The starting design is a 91-residue minibinder that sits against the HAD-hydrolase YfnB from Lactobacillus helveticus, mainly using its second helix. The target sequence may be just one domain of the protein.

Target: MQEQTRLVKGATDFLDEVSGSLRMILLAKETRTQIEPRLAPTELLSSFDFAYFADDFKVKLPSKNIFFKILKDHPEIDPDNTLVIGTNLDEEIQGAENANLKSLWLAPKKDKIPISPRPTLHLSKLADLDFLSRSQLTVIIDICNLERMIL

Starting binder: MTEEEFEKEMEKEFKELIDKLYEKALGYMGEEHRQAMLSFVIQQFLNMKQLERREKGLSSYSEEELKEKKEKLLKIANERYKELEEEKKKQ

Predicted complex (target, then binder):
Amino acid sequence: MQEQTRLVKGATDFLDEVSGSLRMILLAKETRTQIEPRLAPTELLSSFDFAYFADDFKVKLPSKNIFFKILKDHPEIDPDNTLVIGTNLDEEIQGAENANLKSLWLAPKKDKIPISPRPTLHLSKLADLDFLSRSQLTVIIDICNLERMIL
Amino acid sequence: MTEEEFEKEMEKEFKELIDKLYEKALGYMGEEHRQAMLSFVIQQFLNMKQLERREKGLSSYSEEELKEKKEKLLKIANERYKELEEEKKKQ
């Protein structure tokens, strides 16, 4: 079974810029068998230091326990220097808030920041994060976006 | 490179970063979100400057120095933001 996987706009460029300089963790919302075959030919997984899939957890976003498992597996990660990047307010952004982690909501400039969840940052493009190179920031992101993107 | 040269170049570089971020995000944010974004940006900027200092043989900033730099860079950012807002209104 194969489905075409669309990437978050600018994901390839972002990964090329920050790979090797930031600690990169993939948090995919689908199971490994659902998404990994679509990512393997792209070699995008090599840009991440670690990867997590839905079947690695007994819970779903926005549960804070998603992030607590990741942090427990990697005690070297500083939660105060961790950024969760996502497009979905109800899942990864709400989950980050529940876990007391900083978050970046990727959305068009015209979309209003809600009262809840409250992201730390709001940007319209991943490319606007190029200033982060060489920091010790840990990034948790799902680059696989099955939602329609404006091309 | 001397401490004074490093500090002068760092502040110039930071102002340039603020100019870029103004066009991409800061210029259309409310005050509360702008301050949150600036706090995050400043922290990451100083993390990178600590690495640069090590590479150039300068001492790392102490925790006290980092606190002082954060306050100074935030003031610079807010002043630059106000200048950019004024320039936008004149156009």

In the model, the binder's Phe40 lies among the target's Leu83, Lys102, Leu121, Leu132 and Leu137, while its Leu17, Leu21, Val41 and Met48 gather around the target's Phe131. Salt bridges join the binder's Lys24, Glu32 and Glu55 to the target's Asp128, Arg118 and Arg134, respectively.

Every structure and outcome here is a computer prediction, untested by experiment. Each variant is built on, and compared with, the incumbent, the best design so far. Residues discussed with numbers below 60 are the binder's, and those from 80 upward are the target's.

## K24Y+E32F

What happens when K24Y+E32F puts aromatic rings in place of two charges? The variant ranks lower than the starting design. Tyr24 rests against the target's Leu123 and Asp128, and Phe32 against Arg118, but the salt bridges made by Lys24 and Glu32 are gone. Packing seems a poor substitute for charge pairing at one or both sites.

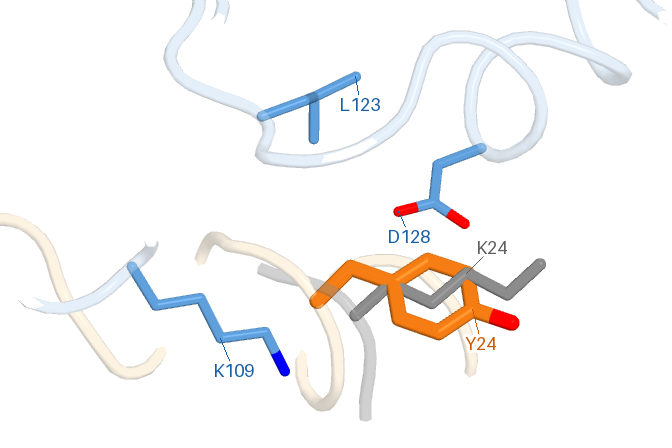
K24Y beside the target's Lys109, Leu123 and Asp128, with the old side chain gray, the new one orange and target residues blue. These views use one predicted model apiece and draw its polar contacts as dashes; the text counts only contacts that most of the models share.

## A25L+E32M

How does the hydrophobic pair A25L+E32M fare? It ranks about level, so the incumbent stays. In the binder's loop, Leu25 reaches the target's Leu123, which Ala25 only grazed. Met32 gives up the Arg118 salt bridge and finds no lasting partner. The gain and loss may cancel, or both may be minor.

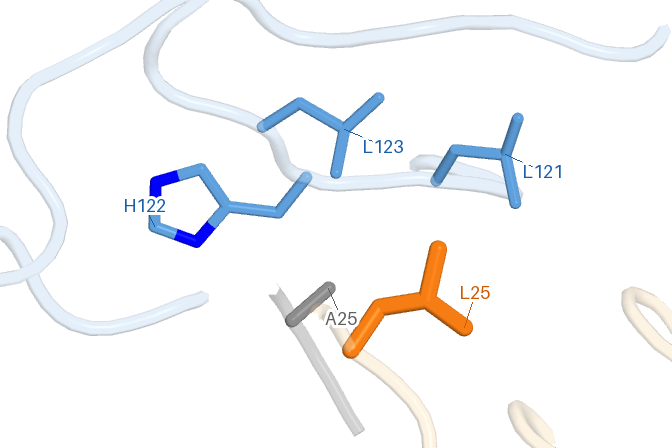
A25L with the target's Leu121, His122 and Leu123.

## K24E+Q44K

Where does K24E+Q44K leave the design? It ranks far lower, and the model cannot place it with confidence. Glu24 brings a negative charge to where Lys24 paired with the target's Asp128. Lys44 puts a positive one where Gln44 hydrogen-bonded to Asn81 and Ser135 and touched Leu132. Charge repulsion and a charge beside a hydrophobic surface are both plausible causes.

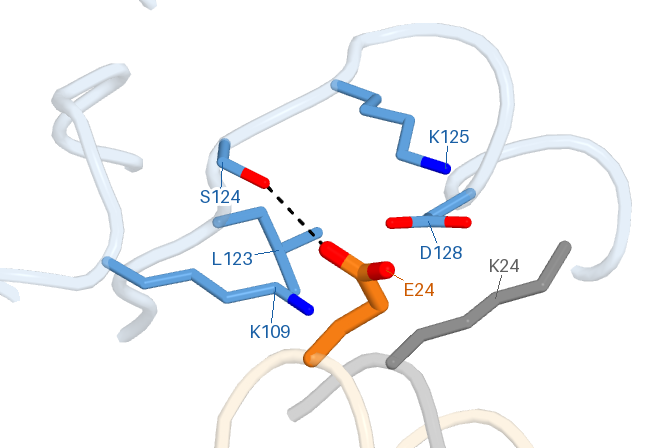
K24E near the target's Lys109, Lys125 and Asp128.

## M29Y

What does M29Y do on its own in the loop? It ranks higher and becomes the incumbent. Met29 scarcely reached the target's His122, whereas Tyr29 lies against Ile113 and Pro114 and hydrogen-bonds to the Ile113 backbone. The binder's Leu26 also gains contact with Lys109 and a backbone hydrogen bond to His122. This better-anchored loop apparently outweighs losing Tyr28's contact with Lys109 and Glu32's salt bridge.

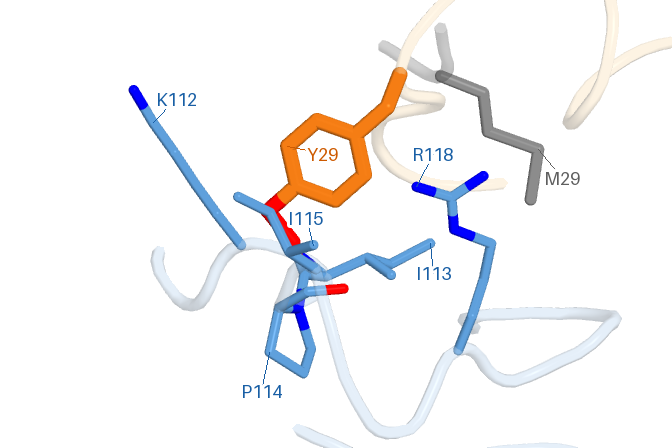
M29Y with the target's Ile113, Pro114 and Ile115, the old binder overlaid on the new pose.

## N47Q+M48Q

What comes of placing two glutamines on the second helix with N47Q+M48Q? The variant ranks higher, and both swaps are kept. Asn47 and Met48 simply leaned on the target's loop around Ser135. Now Gln47 hydrogen-bonds to Asn81, Gln48 to Ser133 and the Arg134 backbone, and the unchanged Gln43 to the Asp80 backbone. Amides probably suit these loops, whose exposed backbone offers polar partners, though neither swap can claim the gain alone.

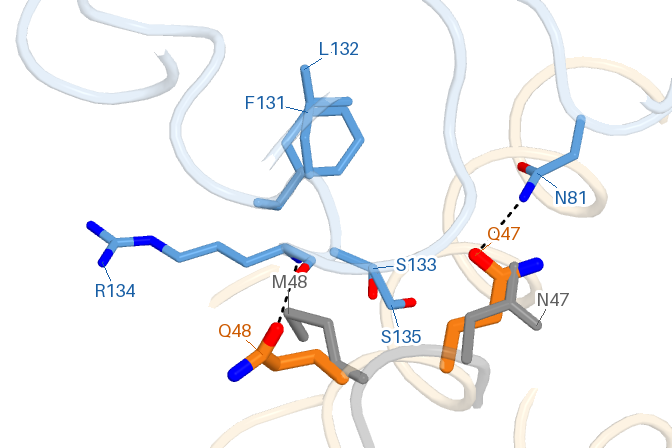
N47Q+M48Q with the target's Asn81, Ser133, Arg134 and Ser135.

## L17M+V41F

How does L17M+V41F play out around the target's Phe131? This variant ranks lower. Phe41 reaches Leu121 and Leu132 as well as Phe131, which Val41 already touched, but Met17 loses Leu17's hold on that ring. Phe40 also leaves Phe131, and the binder's Lys20 loses a salt bridge to Asp130. The extra bulk may disturb its neighbors more than it helps.

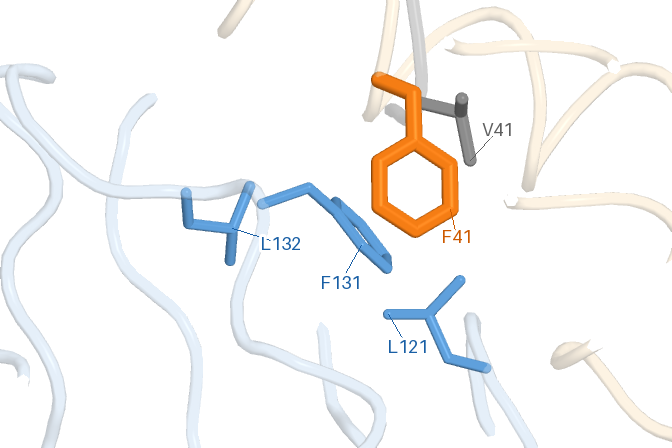
V41F among the target's Leu121, Phe131 and Leu132.

## Y29M+Q48M

What if Y29M+Q48M restores both original methionines? The result ranks lower. Met29 touches the target's Ile113 but lacks the hydrogen bond that Tyr29 makes to the His122 backbone in this incumbent. Met48 lies against Phe131, Arg134 and Ser135 without Gln48's hydrogen bonds. This fits a preference for polar groups facing the target's backbone at one or both positions.

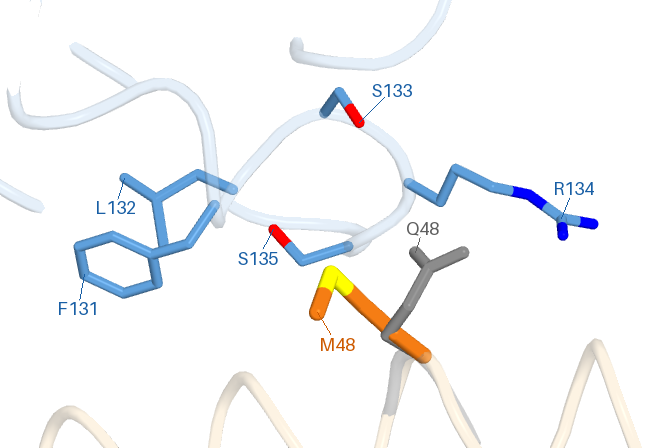
Q48M alongside the target's Phe131, Ser133, Arg134 and Ser135.

## Y29N+L51R

What is the effect of the polar pair Y29N+L51R? The ranking hardly moves, and neither swap is kept. Asn29 trades Tyr29's packing and His122 bond for a hydrogen bond to the target's Ile113 backbone. Arg51 bonds to the backbone of Arg134, where Leu51 rested against Arg134 and Ser135. Backbone hydrogen bonds may be making up for the lost packing.

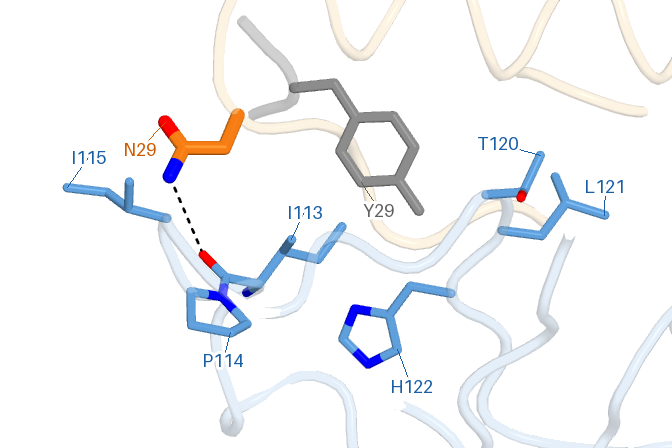
Y29N with the target's Ile113, Pro114 and His122.

## Q47Y+L51Q

How do the neighboring helical turns take Q47Y+L51Q? The variant ranks lower than the incumbent. Tyr47 drops Gln47's hydrogen bond to the target's Asn81 and merely brushes Ser135. Gln51 keeps none of Leu51's contacts, and Gln48 loses its bond to the Arg134 backbone. Polarity alone seems of little use when a side chain meets no partner.

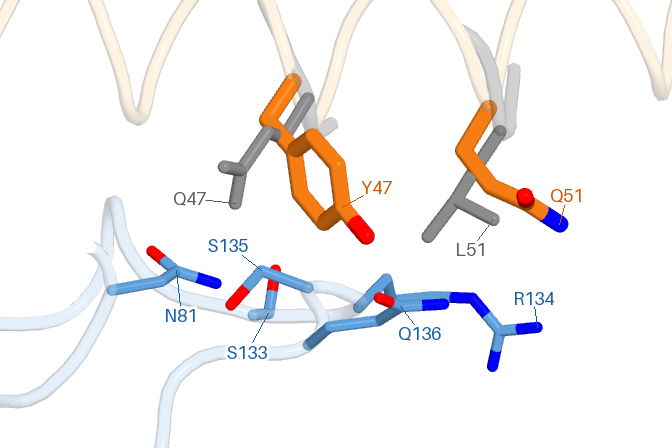
Q47Y+L51Q facing the target's Asn81, Arg134, Ser135 and Gln136.

## K24E+F40S

What follows from combining a charge reversal with a smaller side chain in K24E+F40S? The design ranks far lower, with no reliable placement on the target. In the incumbent, Phe40 fills the space among the target's Leu83, Lys102, Thr120, Phe131 and Leu132. Serine would leave most of it empty, while Glu24 would face the like-charged Asp128. Both could contribute.

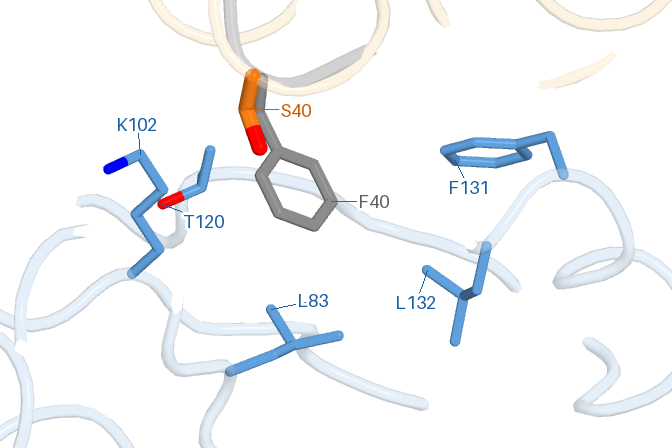
F40S overlaid on the earlier pose, among the target's Leu83, Lys102, Thr120, Phe131 and Leu132.

## Y29P+F40N

And what of Y29P+F40N? It also ranks far lower and yields no trustworthy pose. Proline restricts the loop and cannot reproduce Tyr29's side-chain bond to the target's His122. Asn40 is small and polar for a site lined by Leu83 and Leu132. Two large drops with Phe40 removed suggest that it is an anchor, although each involves a second swap.

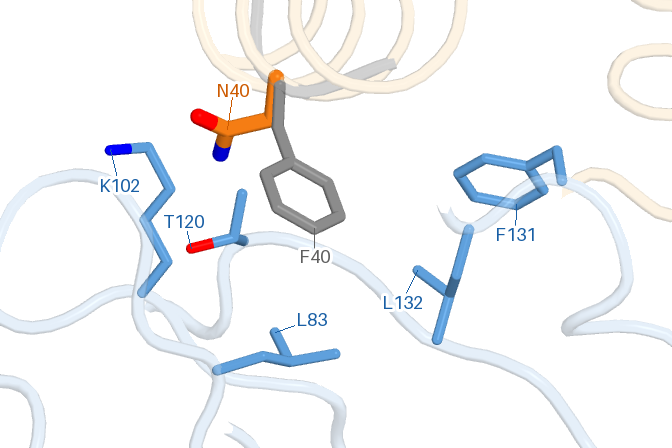
F40N overlaid on the earlier pose, with the target's Leu83, Phe131 and Leu132.

## L21T+Q44G

What does trimming both helices with L21T+Q44G do? The variant ranks far lower, and its pose shifts. Thr21 still touches the target's Phe131, as Leu21 did. Gly44, however, loses Gln44's packing against Leu132 and Leu137 and its hydrogen bonds to Asn81 and Ser133. Glycine leaves a gap and tends to destabilize helices, making it the likelier cause.

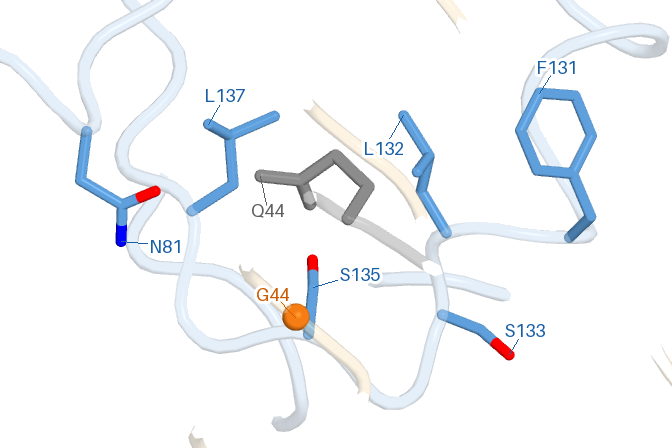
Q44G with the target's Asn81, Leu132, Ser133 and Leu137.

## E32Q+Q44V

How does the design respond to E32Q+Q44V? It ranks higher, and this variant takes over as incumbent. Position 32 has no stable target contact before or after. Val44 gives up Gln44's hydrogen bonds but still packs against the target's Leu132 and Leu137. Meanwhile, Gln43 gains a bond to Asn81, and Gln47 one to the Gln136 backbone. A compact hydrophobic group may fit the leucines while its neighbors supply the polar contacts, though Gln32 could also contribute.

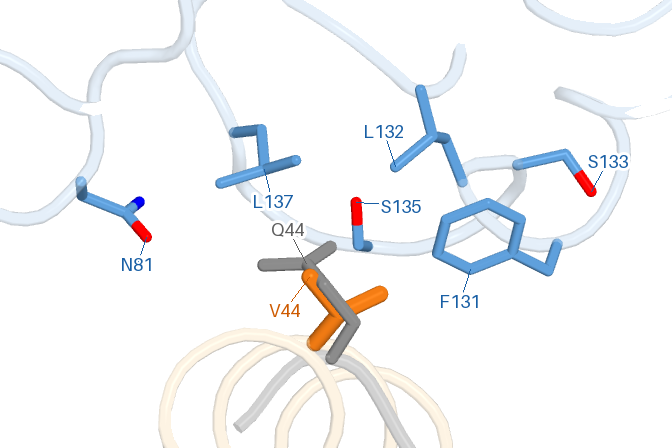
Q44V beside the target's Asn81, Leu132 and Leu137.

## H33W

What difference does a larger ring make in H33W? The variant ranks about the same and is not adopted. Trp33 lies against the target's Arg118 just as His33 does, and the binder's Leu21 regains contact with Phe131. The bigger ring finds no new partner, so this site appears to tolerate size without rewarding it.

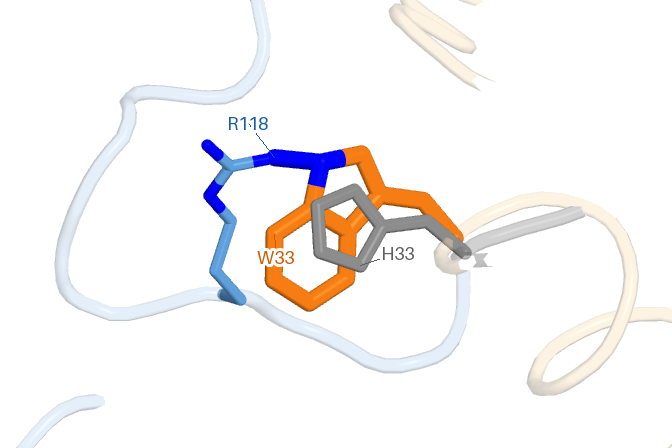
H33W next to the target's Arg118.

## L17I+E55Q

What about the conservative pair L17I+E55Q? It ranks lower. Ile17, branched closer to the backbone than Leu17, makes only glancing contact with the target's Phe131. Neutral Gln55 loses Glu55's salt bridge to Arg134, and Leu51 also parts from that arginine. Either the changed shape or the missing charge could account for the drop.

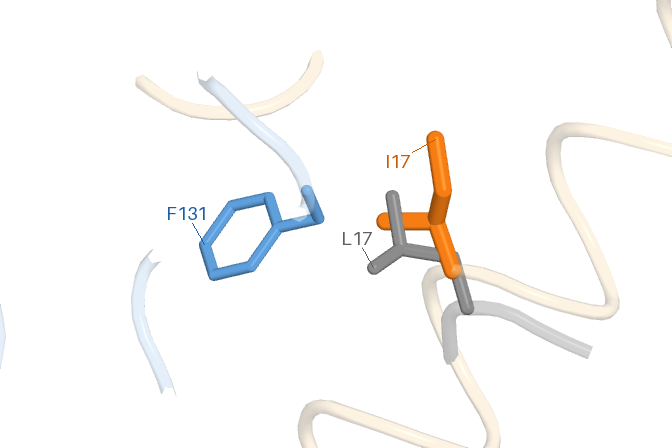
L17I near the target's Phe131.

## Y29F+Q48W

Where do the aromatic swaps Y29F+Q48W land? They rank lower together. Phe29 keeps the target's Ile113 but loses Tyr29's contact with Pro114. Trp48 leans on Arg134 in place of Gln48's hydrogen bonds to the Phe131 and Ser133 backbone, and it displaces or loosens Leu51's contact with Arg134. As with Met48, the missing backbone bonds offer a possible explanation.

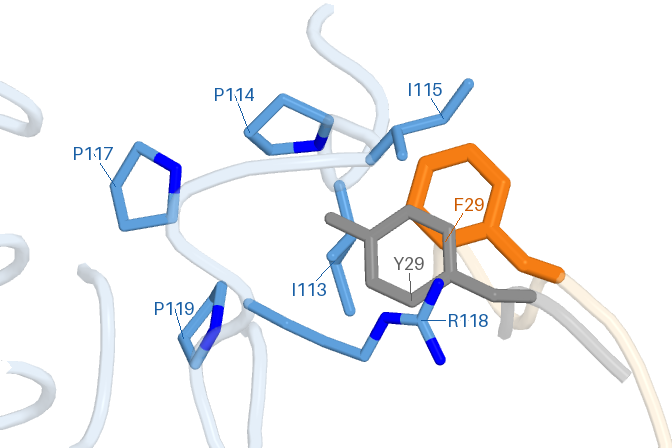
Y29F with the target's Ile113, Pro114 and Ile115.

## K24E+F40W

What happens when K24E+F40W pairs the charge reversal with a bigger ring? The variant ranks lower. Glu24 finds a salt bridge with the target's Lys109 but sits near the like-charged Asp128, Lys24's former partner. Trp40 retains most of Phe40's contacts, yet both it and Val44 lose Leu132, perhaps because the ring is too bulky. Since this variant still docks, Glu24 alone may not explain the earlier large drops.

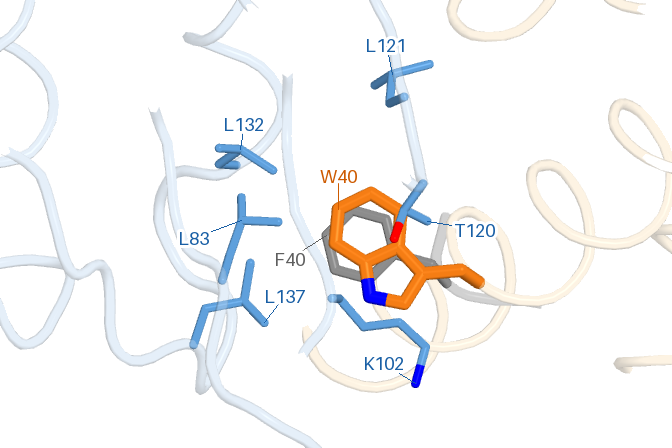
F40W among the target's Leu83, Lys102, Thr120, Leu132 and Leu137.

## The resulting design

The best design overall carries M29Y+E32Q+Q44V+N47Q+M48Q. It ranks far higher than the start, and its interface is predicted with confidence.

Final binder: MTEEEFEKEMEKEFKELIDKLYEKALGYYGEQHRQAMLSFVIQVFLQQKQLERREKGLSSYSEEELKEKKEKLLKIANERYKELEEEKKKQ

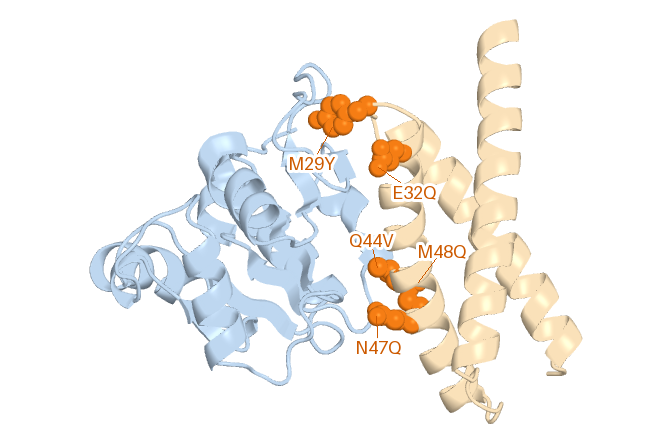
The final complex, with the target pale blue, the binder pale orange and side chains that differ from the start as orange spheres.

## What this target wants

The predictions favor a hydrophobic center with polar contacts around it. At the center, the binder's Phe40 sits among the target's Leu83, Lys102, Thr120, Leu132 and Leu137, with compact Val44 beside it. Met37 covers the target's Leu121, and Leu17 meets Phe131.

Around this center, glutamines at binder positions 43, 47 and 48 hydrogen-bond to the target's Asn81 and nearby backbone. Tyr29, the only swap shown to help on its own, lies against the target's Ile113 and Pro114 while Leu26 bonds to His122. Charges are best kept complementary, with the binder's Lys20 and Lys24 facing Asp130 and Asp128, and Glu55 facing Arg134. Binder positions 32 and 33 appear more forgiving.

The predictions argue against small polar residues or tryptophan at binder position 40, glycine or lysine at 44, an acid at 24, methionine or tryptophan at 48, and replacing Leu17. These warnings all come from paired swaps, so the blame on any single residue remains an inference.